Mutating a nanobody against a bacterial ryanodine receptor protein

The target is the ryanodine receptor Ryr from Marinilabiliales, possibly a single domain of it.

Target sequence: MNEKLDTKLIELIAEKIHEKWMQKRIEEGWTFGPERNDTKKQNPCLIPYRDLPDSEKEYDRASARETLDALHELGFQVIKRSDKHSKL

Starting nanobody, numbered sequentially along the chain: QVQLQESGGGLVQAGGSLRLSCAASGQTSNIFLMGWFRQAPGKEREFVALIGQSGGSTYYADSVQGRFTISRDNAETTVYLQMNSLKPEDTAVYYCAALVPRPGLHRDFDTYWGQGTQVTVSS

Predicted starting complex, target first:
């Protein structure tokens, strides 16, 4: 495995983490607002991952990395199903 | 610190067009979203349009979709709102906004506002 593949996986997981956070907030009645307001349930991060500032994306990337590290420490490995035919 | 200066407001007949501009100055390198909000008398400020960084998405309120177009000149950190097919309901003070991440705070931003520019649409 090369570092580019690991980086891409981290980015995909980070996007999924953000999407799930948004889905949960929306289900709870939150909407986009230009300023965070917990009383009105408004948050400026209720936008697609690709439009987040890099500093916000890095929170999700860190969570993704920590999760992958924990899986390896627990004796698991992650294999992409389509890579079984030497896709690298 | 970011300063925003709107221009281009005015009086226009229904069906007409206006183009608003917003120039950002100061520490603009961390601006990741810019856009427009508006406030009609006696109403809360409401979202109109947002634009992301270069290559980013544009977002529009349902009430302006298809009539307004937001664009950005990243070299000068200037955002434009082309408003076509204007209606009396579009009458409001239009505010430019710029969103900047707050270092060390997750999911919380600094938002800078302009002083606003009046748009009045007569029937």
């Amino acid at each position: 495995m090369n570092e580019k593949l690991d980086t891409k996986l981290i980015e995909l997981i980070a996007e999924k983490i953000h999407e799930k956070w948004m889905q949960k907030r929306i289900e709870e009645g939150w909407t986009f607002g230009p300023e965070r307001n917990d009383t009105k349930k408004q948050n400026p991060c209720l936008i697609p991952y690709r439009d987040l500032p890099d500093s916000e994306k890095e929170y999700d990337r860190a969570s993704a990395r920590e999760t992958l590290d924990a899986l390896h420490e627990l004796g698991f490995q992650v294999i992409k199903r389509s890579d079984k035919h030497s896709k690298l | 610190q970011v300063q925003l200066q709107e221009s281009g407001g005015g009086l226009v007949q229904a069906g007409g067009s206006l183009r608003l501009s917003c120039a950002a100055s100061g520490q603009t390198s961390n601006i990741f979203l810019m856009g427009w909000f508006r406030q009609a008398p006696g109403k809360e400020r409401e979202f109109v349009a947002l634009i992301g960084q270069s290559g980013g998405s544009t977002y529009y309120a349902d009430s302006v979709q298809g009539r307004f177009t937001i664009s950005r000149d990243n070299a000068e950190t200037t955002v434009y709102l082309q408003m076509n097919s204007l209606k009396p309901e579009d009458t409001a003070v239009y505010y430019c906004a710029a969103l900047v991440p707050r270092p060390g705070l997750h999911r919380d931003f600094d938002t800078y506002w302009g002083q606003g520019t009046q748009v009045t649409v007569s029937s």

All structures and binding effects here are model predictions, so experiments might show something different.

Q: In the starting nanobody, our first incumbent, S57 in CDR2 hydrogen-bonds to target R50 and D51, while F109 in CDR3 rests against target P44, C45, P53 and E56. Which way do S57→Y and F109→W shift affinity?

A: Downward; affinity likely drops steeply, and the incumbent stays. The mutant cannot be placed reliably on the target. Either larger ring might crowd the interface, but their effects cannot be separated here.

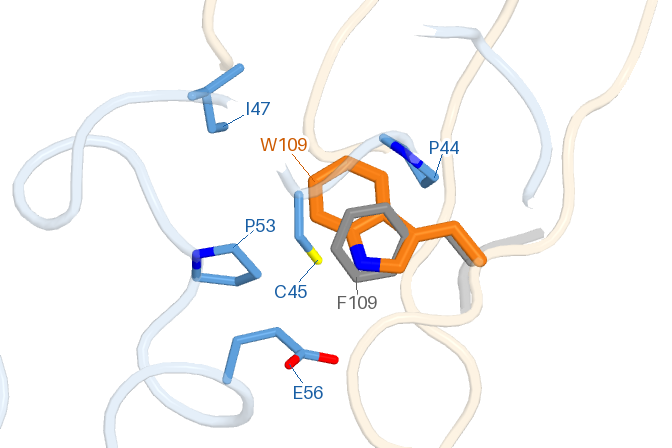
Binder F109→W near target P44, C45, I47, P53 and E56, with the old side chain gray, the new one orange and target residues blue. In every panel, a dashed line is a polar contact in that particular model; the text counts only contacts that most of the models share.

Q: In CDR3, H106 hydrogen-bonds to target E56 and touches target Y59. Binder T111 lies against target P34 and E35, bonding to the P34 backbone. Could H106→R with T111→I weaken the interaction?

A: Unlikely; the pair should strengthen it, and this mutant becomes the incumbent. R106 keeps the Y59 contact, forms salt bridges with target E56 and D60, and adds a backbone hydrogen bond with target R36. I111 retains only E35, and binder W113 loses P34 and E35. Arginine plausibly suits two acids one helical turn apart, though neither mutation is tested alone.

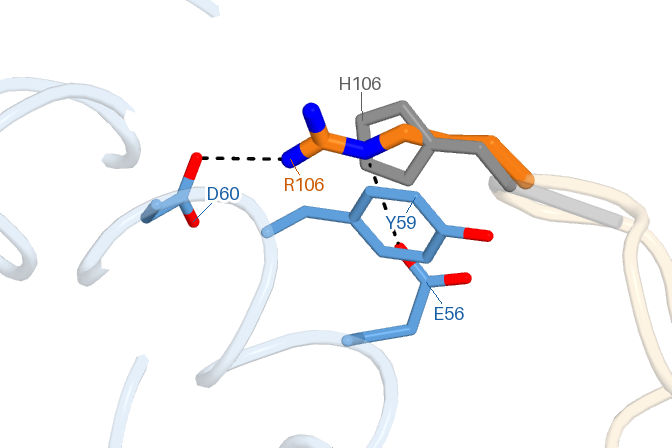
Binder H106→R beside target E56, Y59 and D60.

Q: R107 in CDR3 lies along target W21 and C45 and makes backbone hydrogen bonds with target R36, N43 and E56. Binder F109 covers target P44, C45 and P53. Would R107→S with F109→R give a stronger or weaker binder?

A: Much weaker, by prediction, so neither is kept. No dependable bound arrangement emerges. Serine probably lacks the reach of arginine, while a charge at 109 may fit poorly against a largely nonpolar patch.

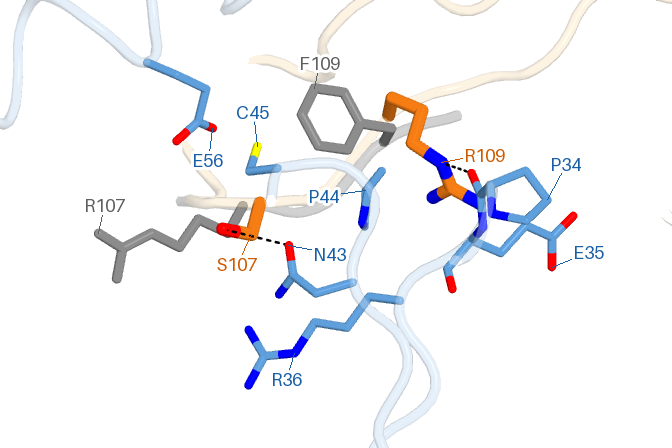
Binder R107→S and F109→R among target P34, E35, R36, N43, P44, C45 and E56.

Q: L105 in CDR3 only grazes target E56 and Y59, while binder F109 sits on target P44, C45 and P53. In which direction do L105→I and F109→W move affinity?

A: Sharply downward in the model; the incumbent holds. Both new residues keep their predecessors' partners, but binder R106 loses its backbone bond with target R36, and CDR1 loses contacts with target F32 and I47. A bulkier ring or altered branching may displace the neighboring loops.

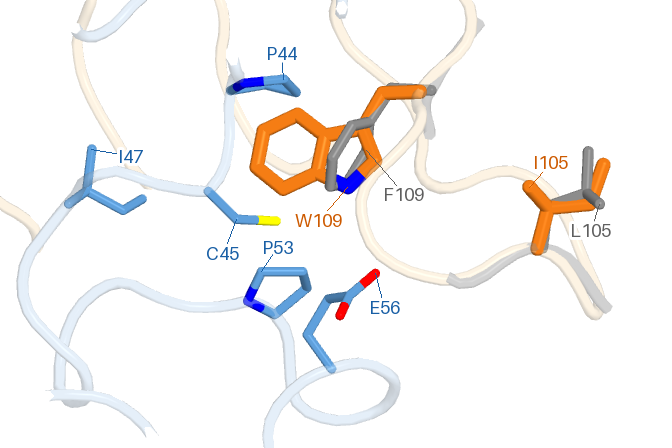
Binder F109→W and L105→I with target P44, C45, I47, P53 and E56.

Q: Binder F32 in CDR1 touches target I47 and P53, and binder R107 spans target W21 and C45 amid its backbone bonds. Could F32→T with R107→W weaken the interaction?

A: Yes, it likely weakens greatly, and both are dropped. The modelled complex is too uncertain to read contacts from. Threonine may cover too little nonpolar surface, and rigid tryptophan may not fit where flexible arginine does.

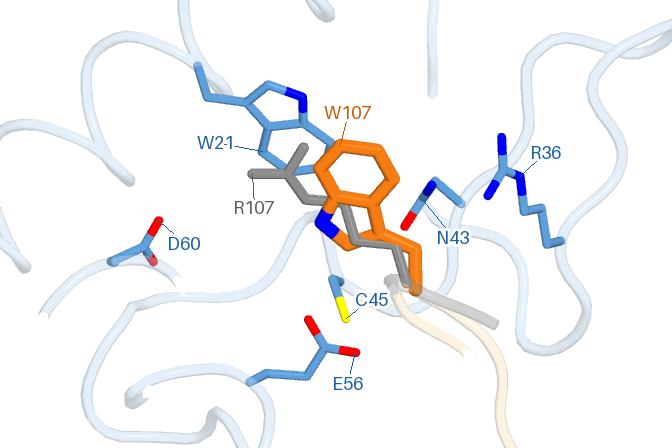
Binder R107→W among target W21, R36, N43, C45, E56 and D60.

Q: In CDR3, L99 touches target P34, and R106 pairs with target E56 and D60. With L99→P and R106→H, would you call the binder stronger or weaker?

A: Weaker, the model predicts, so the incumbent remains. P99 scarcely reaches P34. H106 hydrogen-bonds to E56 and touches target Y59 but forms neither salt bridge, although binder R107 picks up D60. This fits a preference for arginine at 106, but proline could also strain the loop.

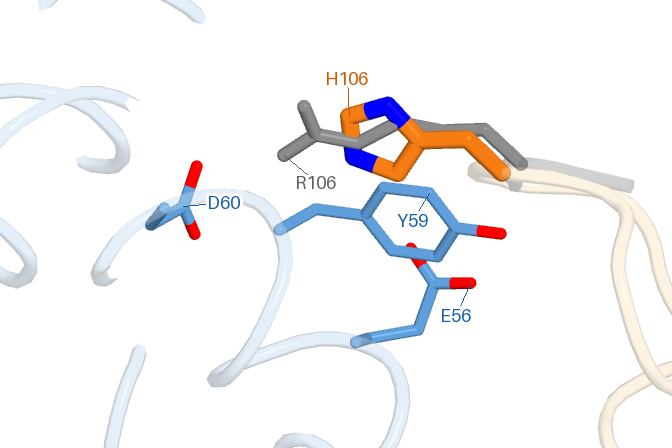
Binder R106→H beside target E56, Y59 and D60.

Q: Binder Y59 in CDR2 leans on target F32 and I47 and hydrogen-bonds to target D51. Binder R107 contacts target W21, R36, N43, C45 and E56. Which way do Y59→D and R107→N shift affinity?

A: Downward; a large drop is expected, and the mutant is set aside. D59 has no lasting contact, and N107 holds only C45 and E56. Both shorter side chains probably cover less surface, and aspartate may be repelled by D51.

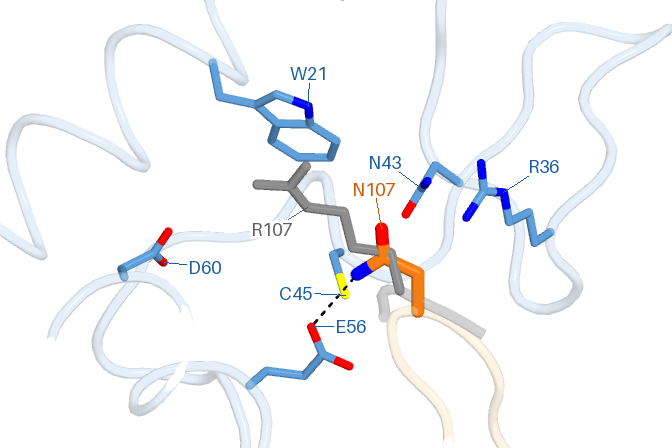
Binder R107→N among target W21, R36, N43, C45, E56 and D60.

Q: I111 in CDR3 rests against target E35. Could I111→H weaken the interaction?

A: Unlikely; it should stay similar, and I111 is retained. Histidine keeps the E35 contact and bonds to the backbone of target P34, while binder S57 and Y59 lose hydrogen bonds to target D51. The gains and losses may roughly cancel.

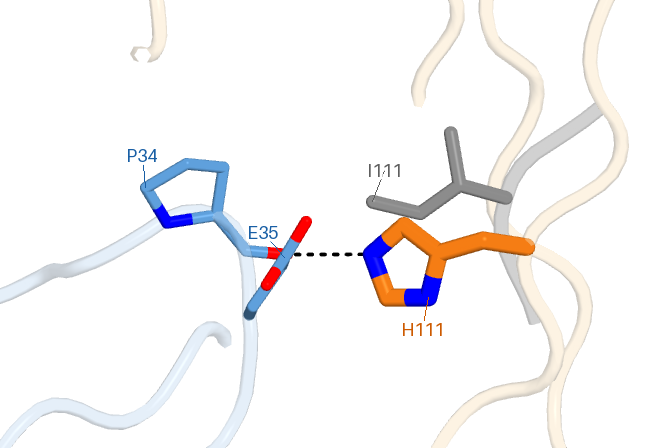
Binder I111→H beside target P34 and E35.

Q: Binder Y59 meets target F32, I47 and D51, and P101 in CDR3 lies on target P53. Would Y59→F with P101→L make a stronger or weaker binder?

A: Far weaker in the prediction, leaving the incumbent in place. The model finds no convincing way to seat this mutant. Phenylalanine lacks tyrosine's hydrogen-bonding hydroxyl, and losing proline may loosen CDR3, but the cause is unresolved.

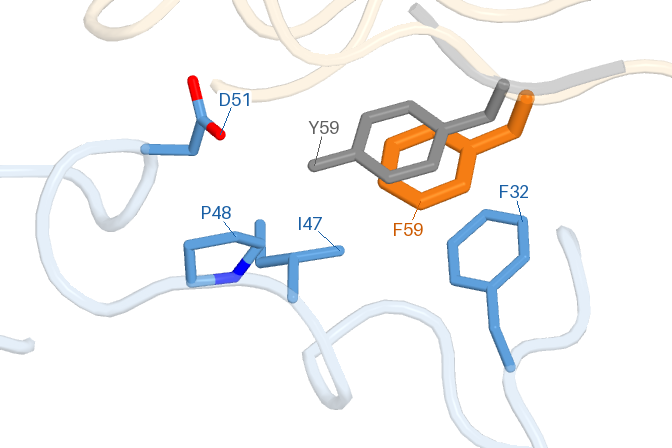
Binder Y59→F with target F32, I47, P48 and D51.

Q: Binder I111 still has target E35 as its partner. Can you predict how I111→F shifts affinity?

A: Upward; affinity likely rises, and F111 joins the incumbent. The ring also lies against E35, while binder S57 and Y59 lose hydrogen bonds to target D51, so the contacts do not explain the gain. Phenylalanine may cover the nonpolar stem of glutamate better than isoleucine or the more polar histidine.

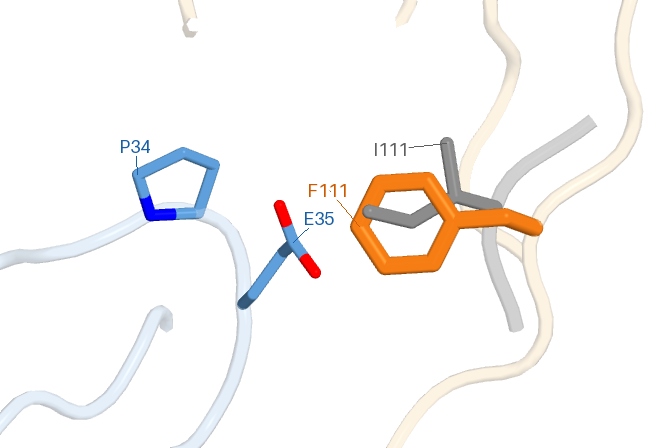
Binder I111→F beside target P34 and E35.

Q: Binder F32 now nestles among target P44, I47, L52 and P53, while binder R107 keeps its backbone bonds and its hold on target W21 and C45. Could F32→L with R107→Y weaken the interaction?

A: Yes, the predicted weakening is severe, and neither carries forward. No trustworthy complex is obtained. An aromatic ring may be a poor substitute for arginine at 107, though the lost ring at 32 could contribute.

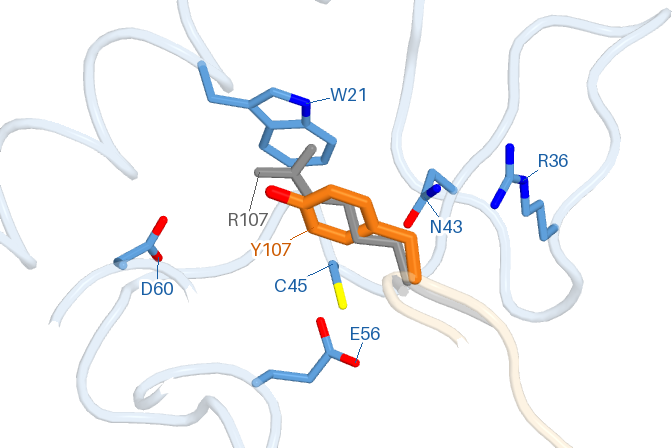
Binder R107→Y among target W21, R36, N43, C45, E56 and D60.

Q: D108 in CDR3 sits against target R36. If D108→S were made, would the binder be stronger or weaker?

A: Much weaker, as computed, so D108 stays. Serine leaves R36 and merely brushes target E56, and binder R106 loses its backbone bond with R36. A negative charge beside this arginine plausibly helps position CDR3, even without a modelled salt bridge.

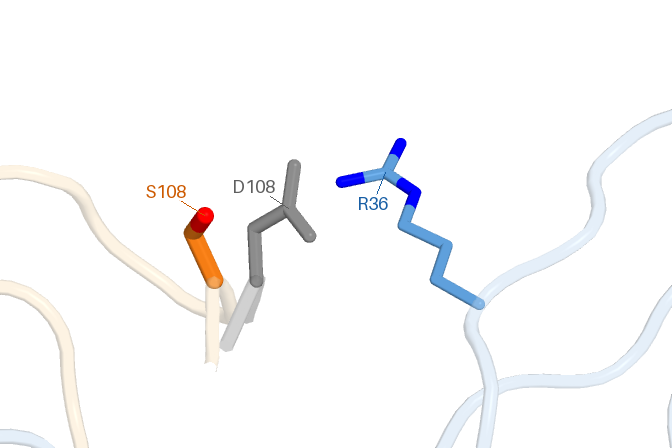
Binder D108→S beside target R36.

Q: Binder F32 contacts target P44, I47, L52 and P53, and binder S57 hydrogen-bonds to target D51. Which way do F32→L and S57→I move affinity?

A: Downward; it likely falls a long way, and the incumbent stands. L32 keeps the same partners, while I57 trades its bond for contact with target I47 and P48. In the binder's framework, F37 and F47 lose target P34, and F37 also loses E35. The nanobody may have tilted away from that loop.

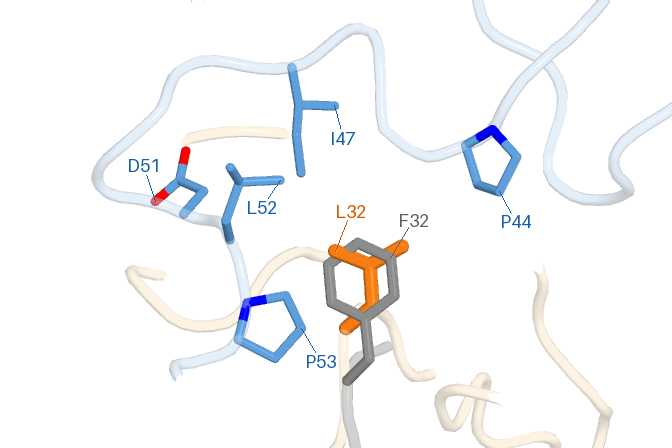
Binder F32→L among target P44, I47, D51, L52 and P53.

Q: Binder S57 offers a hydrogen bond to target D51. Could S57→P alone weaken the interaction?

A: Unlikely; predicted binding is about the same, and serine remains. Proline touches D51 without bonding to it, and binder F32 loses target P44. The serine's bond appears dispensable, or the new contact makes up for it.

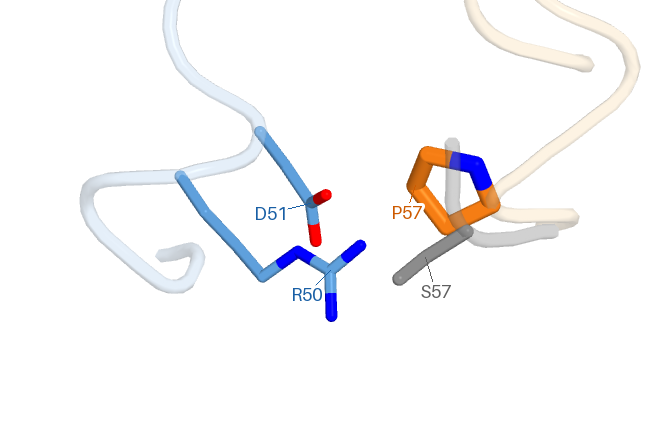
Binder S57→P near target R50 and D51.

Q: G52 and G55 in CDR2 make no persistent contact with the target. Would G52→N with G55→T yield a stronger or weaker binder?

A: Stronger, the model predicts, and this mutant becomes the incumbent. N52 hydrogen-bonds to the backbone of target D51, T55 also bonds to D51, and binder L99 gains contact with target P34. Small polar side chains seem to reach a partner that glycine cannot, though the credit cannot be divided between them.

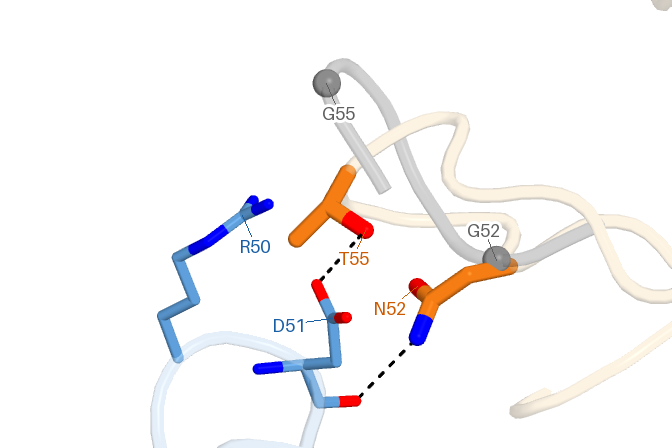
Binder G55→T and G52→N near target R50 and D51.

Q: Binder S57 bonds to target D51, and binder R106 forms salt bridges with target E56 and D60. In which direction do S57→T and R106→Y shift affinity?

A: Downward; affinity likely drops, and both are discarded. T57 hardly meets D51. Y106 keeps the contact with target Y59 and the backbone bond with target R36, but the salt bridges vanish. Since proline is tolerated at 57, the lost charge seems the likelier cause.

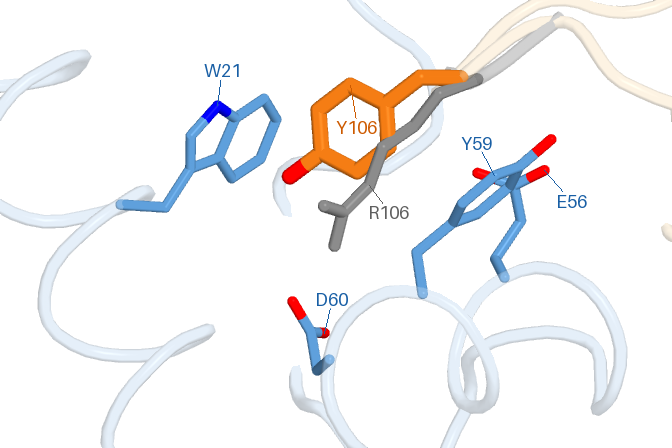
Binder R106→Y with target W21, E56, Y59 and D60.

Q: Binder F32 lies against target I47 and P53, and L50 in CDR2 against target P34. Could F32→W with L50→Q weaken the interaction?

A: Yes, a large loss is predicted, and the incumbent is unchanged. W32 adds target P44 and C45 and a bond to the D51 backbone. However, Q50 only skims target F32 and P34, and binder F37, Y59 and L99 lose contacts. Polar glutamine may suit this nonpolar spot poorly, or tryptophan may push its neighbors off the target.

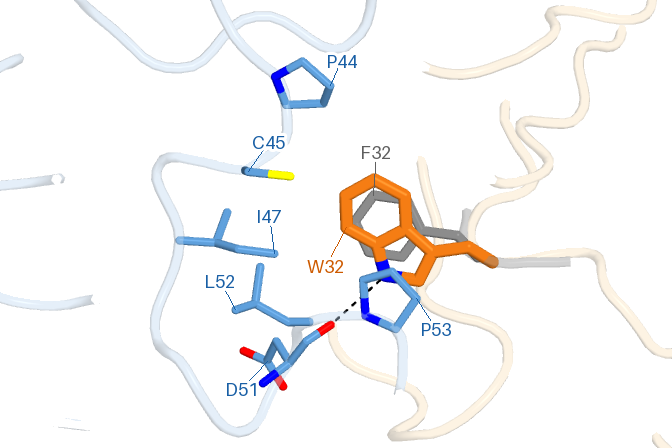
Binder F32→W among target P44, C45, I47, D51, L52 and P53.

Q: Binder F109 rests on target P44, C45 and P53. If F109→W were made by itself, would you call the result stronger or weaker?

A: Far weaker, by prediction, so F109 stays. Tryptophan keeps those partners and even bonds to the backbone of target P34, so the contacts do not account for the loss. The site may be too snug for the larger ring. This mutation could be enough to explain both earlier mutants that carry it.

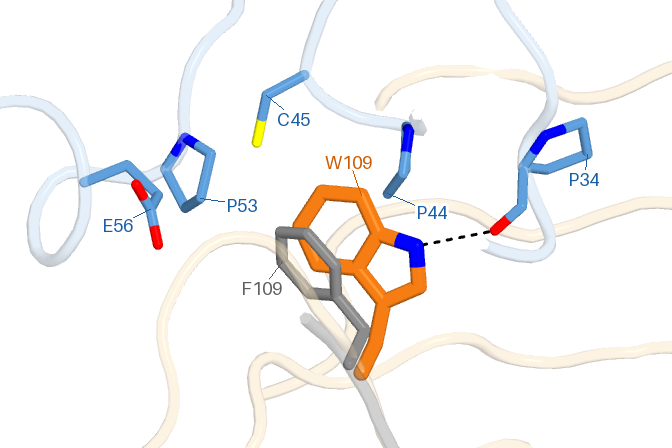
Binder F109→W among target P34, P44, C45, P53 and E56.

The best design overall carries G52→N, G55→T, H106→R and T111→F, the last by way of isoleucine. It is predicted to bind far better than the starting nanobody, with a confidently modelled interface.

Final sequence: QVQLQESGGGLVQAGGSLRLSCAASGQTSNIFLMGWFRQAPGKEREFVALINQSTGSTYYADSVQGRFTISRDNAETTVYLQMNSLKPEDTAVYYCAALVPRPGLRRDFDFYWGQGTQVTVSS

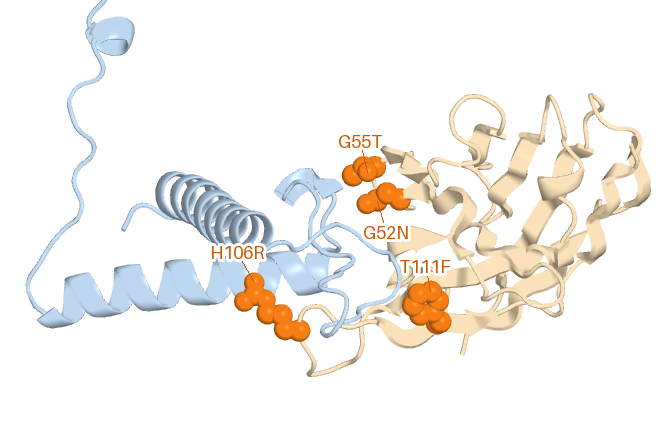
The whole final complex, with the target pale blue, the binder pale orange and side chains that differ from the start as orange spheres.

The predictions favor a binder whose CDR3 matches the target's charges and fits its nonpolar surfaces. That means arginine at 106 facing target E56 and D60, arginine at 107 along target W21 and C45, and aspartate at 108 beside target R36. Phenylalanine is favored at 109, on target P44, C45 and P53, and at 111, against target E35. Single mutations support the choices at 108, 109 and 111, while the others rest on paired changes.

Around this core, the predictions favor small hydrogen-bonding residues at binder positions 52 and 55 for target D51, and keeping binder F32, L50, Y59, L99 and P101 against the target's nonpolar loop residues. Binder position 57 accepts serine or proline. The changes to avoid are tryptophan at 109, serine at 108 and, less certainly, replacing either arginine or changing the size of binder F32. Extra contacts from a bigger side chain do not guarantee better predicted binding.